User: A phenylalanine followed by two aspartates marks this site on a bacterial DUF5348 domain-containing protein. How does the starting antibody Fv meet it?

Target: MKIVDITPCYRITLENGSYGMETYIDTDSKLRITFDDGKTLTGYIERVEYGTYPDENDTLIIRAEDDKLYILVGNGITDIEELSE

Starting heavy and light chains: VH: QVQLLESGGKLVKPGGSLRLSCAASGFTIGDYNMIWIRQAPGKGLEWISYITASDDTTIYADSLMGRFTISRDNAKNSLYLQMNSLRTEDTAVYYCARGRIEYDEYFIPLDLDVHWGQGTLVTVSS VL: DIVMTQSPLSLPVTPGEPASISCRSSQSFLYEYSTRLLEWYLQKPGQSPQLLIYLALDLLSGVPDRFSGSGSGTDFTLKISRVEAEDAGVYYCMQVHQGPFTFGGGTKVEIK

Folding the sequences together gives this model.
Amino acid sequence: MKIVDITPCYRITLENGSYGMETYIDTDSKLRITFDDGKTLTGYIERVEYGTYPDENDTLIIRAEDDKLYILVGNGITDIEELSE
Amino acid sequence: QVQLLESGGKLVKPGGSLRLSCAASGFTIGDYNMIWIRQAPGKGLEWISYITASDDTTIYADSLMGRFTISRDNAKNSLYLQMNSLRTEDTAVYYCARGRIEYDEYFIPLDLDVHWGQGTLVTVSS
Amino acid sequence: DIVMTQSPLSLPVTPGEPASISCRSSQSFLYEYSTRLLEWYLQKPGQSPQLLIYLALDLLSGVPDRFSGSGSGTDFTLKISRVEAEDAGVYYCMQVHQGPFTFGGGTKVEIK
Repeated sequence: MKIVDITPCYRITLENGSYGMETYIDTDSKLRITFDDGKTLTGYIERVEYGTYPDENDTLIIRAEDDKLYILVGNGITDIEELSE
Repeated sequence: QVQLLESGGKLVKPGGSLRLSCAASGFTIGDYNMIWIRQAPGKGLEWISYITASDDTTIYADSLMGRFTISRDNAKNSLYLQMNSLRTEDTAVYYCARGRIEYDEYFIPLDLDVHWGQGTLVTVSS
Repeated sequence: DIVMTQSPLSLPVTPGEPASISCRSSQSFLYEYSTRLLEWYLQKPGQSPQLLIYLALDLLSGVPDRFSGSGSGTDFTLKISRVEAEDAGVYYCMQVHQGPFTFGGGTKVEIK
């Protein structure tokens, strides 16, 4: 057997009742993040910040289409979608 | 271009009152938390109050002992500081400043333009 | 009120040498989304203060990369890798964790 592809990705776990809902996002993909009020944020993962204390969740830093950086609070996400461009 | 211009600083006798104004241009003052900060001559910075963008919640430094009131007039794009029962230790340069955009419940901006005005001098002396 | 303690109070530095400024809070900054609600300001002689670093670590656009911030919780540090003459002034930390917000006492950086 030979290696035919290696793709770095993030595995993102969202709260879904009693368990997480997992999604896999390529590290360089353009994303659309949809919130429970219908608002969206579109951009790229600039970096991740991992929680270091009990009860501290991991967070994403998104570089949005306006070229500004945003920390996702993590509330109210209903979908994370990779865009083809 | 974002600009903040304080005015109204002058010489006032102890026990007097004074209202400072801060005219904003280049942005909508109602979209930002707004802040008053002061600096006594030769001393460090002292944060004194702010007013939130979302609901006009006001917070004051304990040292003011209820003598100052922050307010905003969105129609004039201006911030105010009403100062009462002035004391000699209130002598300072007073700055207004634009704080961070109010946090959204979904995301927080990381890279902000933060602006201070040039300051206005209040002198409290007999 | 949260007390912010800076050290040293005065820091004479030879140009090209590193500088380090400490800021300690009287309370730990333990929030679910950030332990880093601290800002660093520089006031150059005769000027209004200017923001250098927000969220303890993040440089404001246009700030030279010789500046860096570190820390979380109670202990925060601003470092200058190689001090330049234009870096002279008084440095302040400010906590934005809990109102009323508070500044540190200042650290005067002087170029020898």

Reply: Heavy CDR-H3 runs along the target's strand, forming backbone hydrogen bonds with L69, I71 and V73 and reaching that phenylalanine, F35. Light R36 and D58 form salt bridges with target E49 and R47. Numbering is sequential along each chain. The structures are predictions, and every outcome comes from comparing their computed interface scores, with nothing measured.

User: What does heavy L110→D, in CDR-H3, do?

Reply: It scores below the parent, the best design so far. The leucine rests against target I61, L69 and I71 and shares a backbone hydrogen bond with L69. With aspartate, no reliable binding arrangement emerges, probably because burying a charge among hydrophobic side chains is costly. Leucine stays.

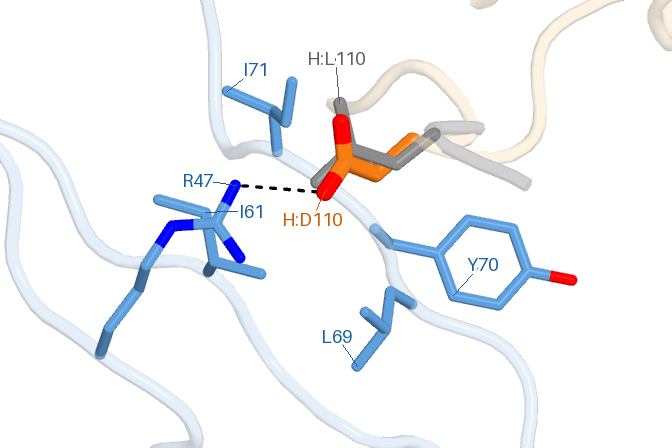
Heavy L110→D near target I61, L69 and I71, with the old side chain gray, the new one orange and target residues blue. Throughout, dashed lines are the polar contacts of just the one model drawn; some don't hold up in repeat predictions, and the text doesn't count them.

User: And heavy I108→L, in the same loop?

Reply: The score is essentially unchanged, so isoleucine remains. The backbone hydrogen bond with target I71 survives, while side-chain contact shifts from V73 to I71. Either isomer seems to suit this nonpolar surface.

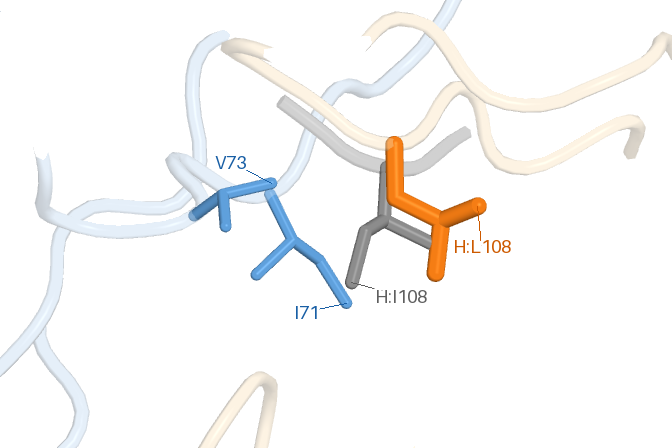
Heavy I108→L beside target I71 and V73.

User: What about light E32→G, in CDR-L1?

Reply: Predicted affinity increases, and this becomes the parent. The glutamate has no consistent target contact, and glycine only grazes target D55 and E56. Removing a negative charge near those acids may ease repulsion, or glycine may let the loop relax. The contacts alone don't explain the gain: light L30 also loses target Y53, and light D58 approaches the similarly charged target E49.

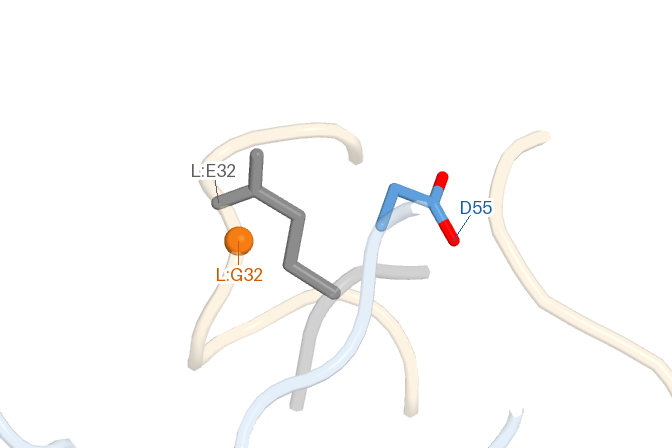
Light E32→G near target D55.

User: How does heavy Y106→A fare, back in CDR-H3?

Reply: It brings a large predicted loss and is dropped. The tyrosine lies against target F35, D36, D37, N75 and G76, hydrogen-bonds to D36 and pairs its backbone with V73. With alanine, the complex cannot be placed with confidence. A methyl group presumably leaves too much of this niche empty.

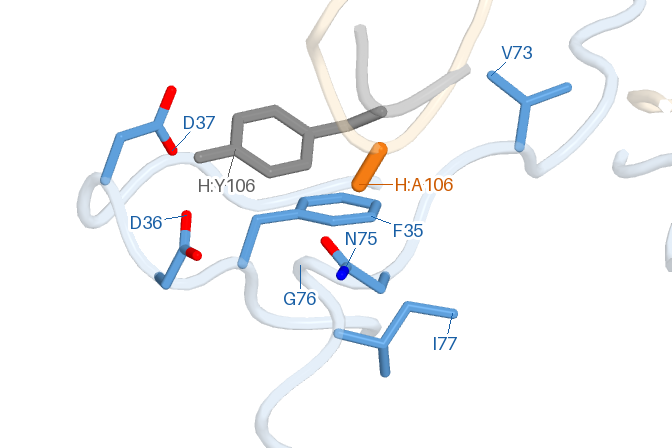
Heavy Y106→A among target F35, D36, D37, V73 and N75.

User: And heavy Y106→R?

Reply: Arginine is inferior by the score, so tyrosine stays. It keeps the contact with target F35 and the backbone bond to V73, and forms salt bridges with D36 and D37, while light T35 picks up target E56. However, the contacts with N75 and G76 disappear. Together with alanine, this suggests that the niche prefers a broad ring, and matching its charge doesn't make up for losing one.

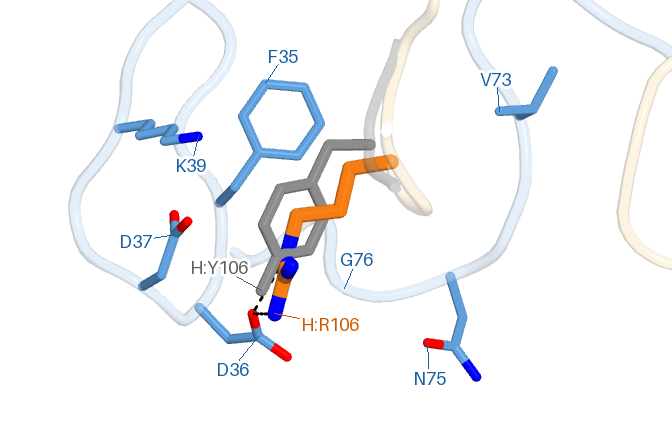
Heavy Y106→R beside target F35, D36 and D37.

User: What happens with heavy P109→I, further along that loop?

Reply: It scores far above the parent and takes its place. Proline touches only target Y70, whereas isoleucine reaches K68 too. Heavy Y106 gains a backbone hydrogen bond with target G74, heavy D111 meets K68, and heavy L112 meets L69. Some contacts lapse: heavy Y106 with G76, F107 with K39, and L110 with I61. Proline constrains the backbone, while β-branched isoleucine favors an extended shape, so the loop plausibly settles better along the target's strand.

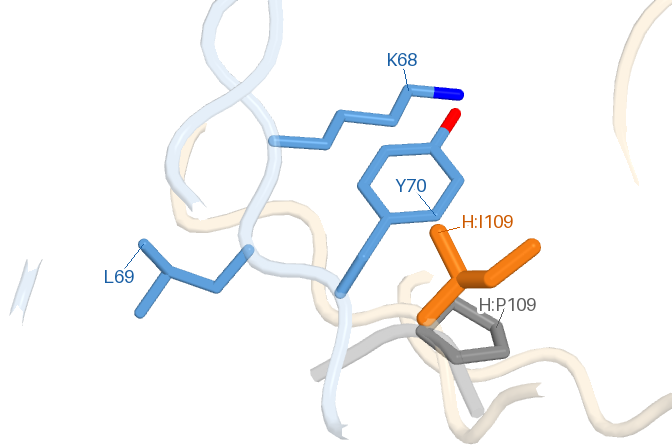
Heavy P109→I alongside target K68, L69 and Y70.

User: Does heavy D31→S, in CDR-H1, change anything?

Reply: Predicted affinity holds level, and the replacement is not kept. Neither residue makes lasting contact with the target, which likely explains the indifference.

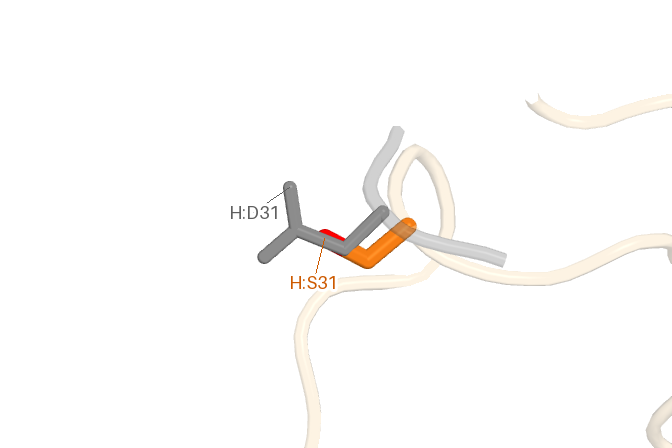
Heavy D31→S, with no target residue near enough to draw.

User: What about light Y54→F, in the framework?

Reply: It ties with the parent, which keeps its tyrosine. Both rings lean on target L69, so the hydroxyl appears to add little.

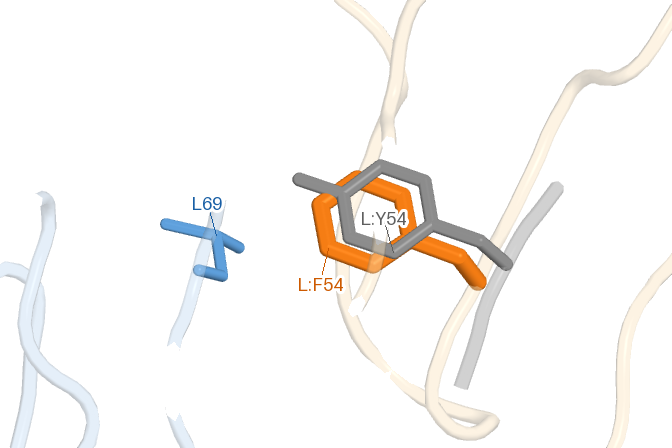
Light Y54→F next to target L69.

User: How about heavy L110→F?

Reply: There is no appreciable predicted gain or loss, and leucine is retained. Both residues touch target I71 and make the backbone bond with L69. Set beside the aspartate step, this suggests that hydrophobic character matters here more than exact shape.

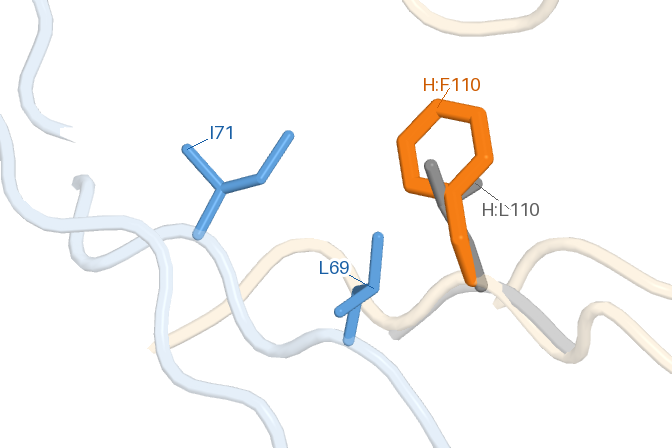
Heavy L110→F against target L69 and I71.

User: What does light Y33→I do in CDR-L1?

Reply: The score stays about the same, so the parent stands. Tyrosine contacts target T59 and V73; isoleucine meets E49 and I71 instead, and light G32 gains a backbone hydrogen bond to target E56. The new contacts apparently just balance the old.

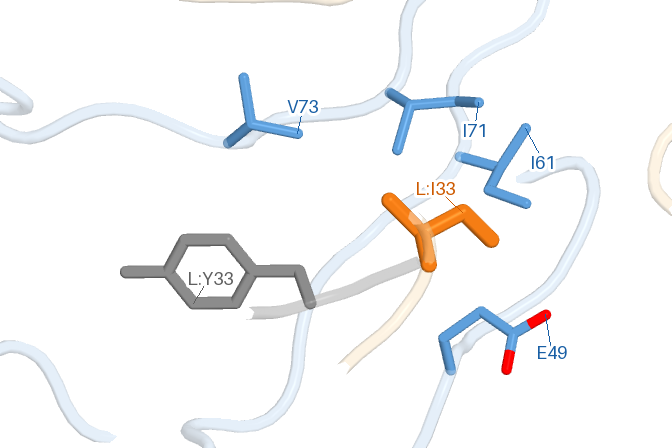
Light Y33→I near target E49, I71 and V73, with the old binder overlaid on the new pose.

User: And light Y33→R?

Reply: This too scores on a par with the parent and is set aside. Arginine keeps target V73, loses T59 and forms no salt bridge despite the acidic neighborhood. A ring seems optional here.

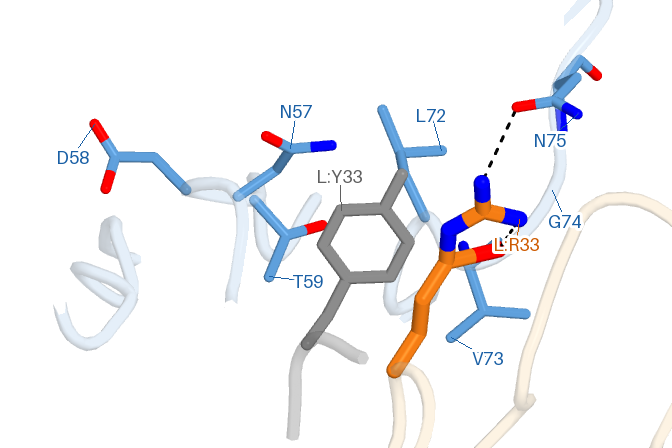
Light Y33→R near target T59 and V73.

User: What about light Y33→F?

Reply: Predicted affinity barely moves, and tyrosine remains. Phenylalanine gives up target V73 but spreads across E49, T59, I61 and I71. Wider contact brings no benefit, so this position appears to tolerate varied side chains without rewarding any of those tried.

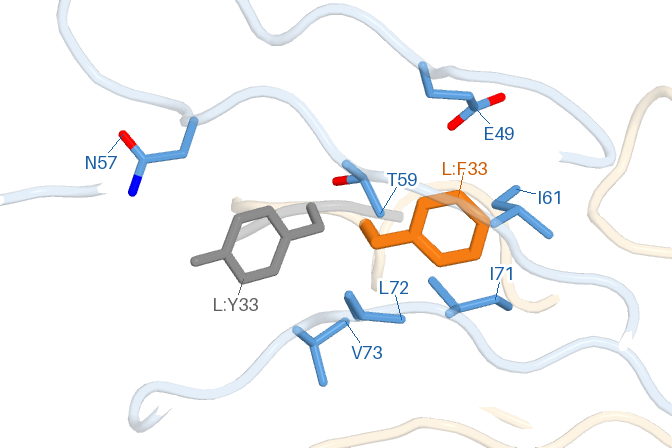
Light Y33→F among target E49, T59, I61 and I71.

User: In CDR-H3 again, how does heavy D111→E compare?

Reply: The two are equivalent by the score, so aspartate stays. Each lies against target K68 without a salt bridge, and the extra reach gains nothing evident.

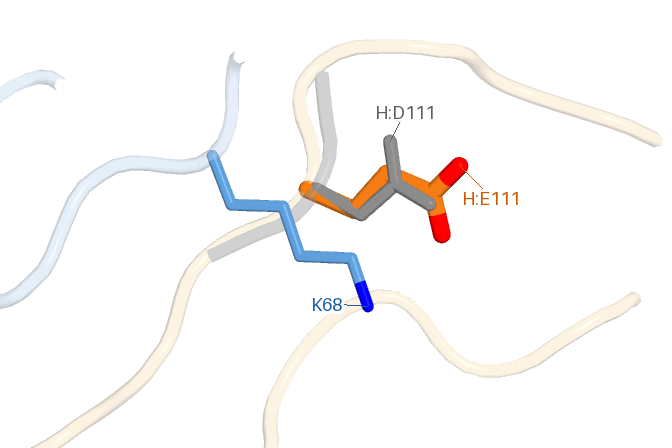
Heavy D111→E beside target K68.

User: And heavy D111→S?

Reply: The predicted effect is negligible, leaving the parent in place. Serine only brushes target K68, which implies that neither the negative charge nor the closer contact contributes much.

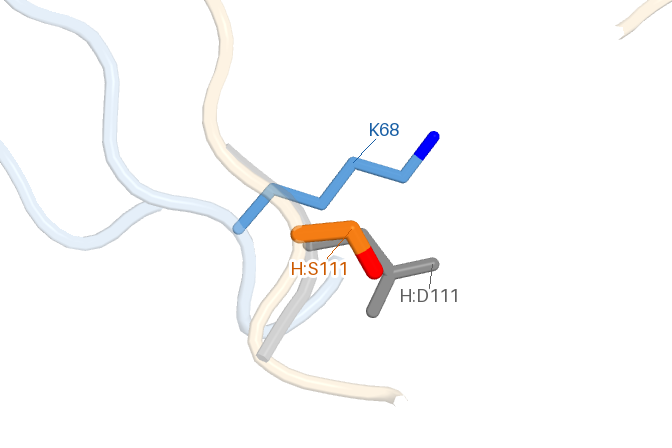
Heavy D111→S near target K68.

User: What comes of heavy D104→P, earlier in that loop?

Reply: It scores level with the parent and is not adopted. The salt bridge with target K39 disappears, and proline finds no stable partner. Heavy Y106 meanwhile trades contact with K39 for G76. The bridge looks dispensable, perhaps because water competes for both charges.

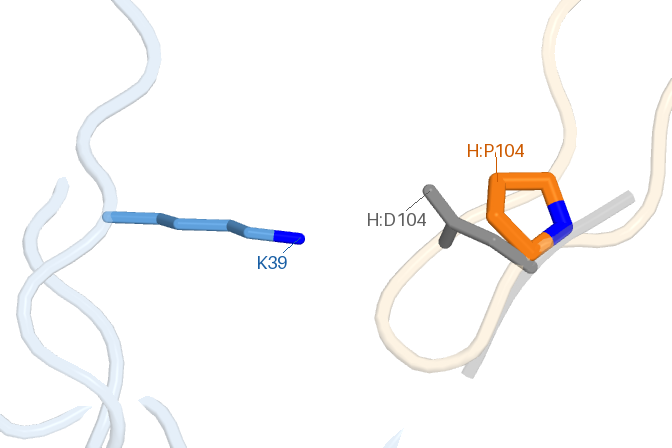
Heavy D104→P near target K39.

User: Which design comes out best overall?

Reply: The one carrying light E32→G and heavy P109→I. It scores far above the start, and its interface is predicted with confidence.

Final heavy and light chains: VH: QVQLLESGGKLVKPGGSLRLSCAASGFTIGDYNMIWIRQAPGKGLEWISYITASDDTTIYADSLMGRFTISRDNAKNSLYLQMNSLRTEDTAVYYCARGRIEYDEYFIILDLDVHWGQGTLVTVSS VL: DIVMTQSPLSLPVTPGEPASISCRSSQSFLYGYSTRLLEWYLQKPGQSPQLLIYLALDLLSGVPDRFSGSGSGTDFTLKISRVEAEDAGVYYCMQVHQGPFTFGGGTKVEIK

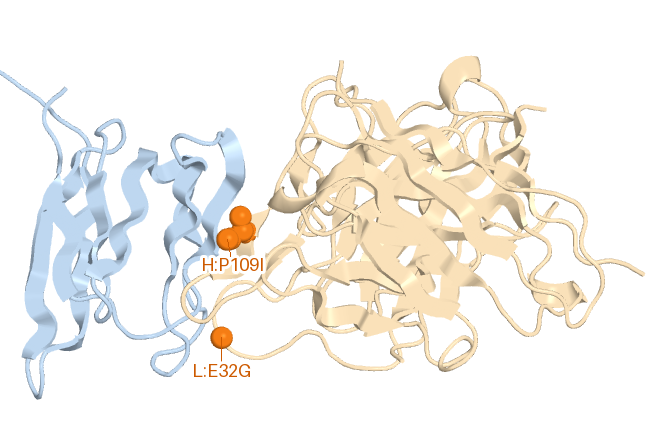
The whole final complex, with the target pale blue, the binder pale orange and side chains that differ from the start as orange spheres.

User: So what does this target want from a binder?

Reply: The predictions favor an extended CDR-H3 whose backbone pairs with target L69, I71, V73 and G74. Heavy 106 does best as tyrosine, with its ring against target F35 and hydrogen bonds to D36 and D37. Heavy F107 covers target F35, L41, Y70 and L72, though no step tests it. Hydrophobic side chains suit the next positions: isoleucine or leucine at heavy 108, isoleucine at 109, and leucine or phenylalanine at 110.

On the light chain, glycine is favored at 32, near the target's acidic loop. Light R36 and D58 keep their salt bridges, also untested. Heavy 31, 104 and 111 and light 33 and 54 tolerate the replacements tried.

The predictions argue against alanine or arginine at heavy 106, proline at heavy 109, aspartate at heavy 110 and glutamate at light 32.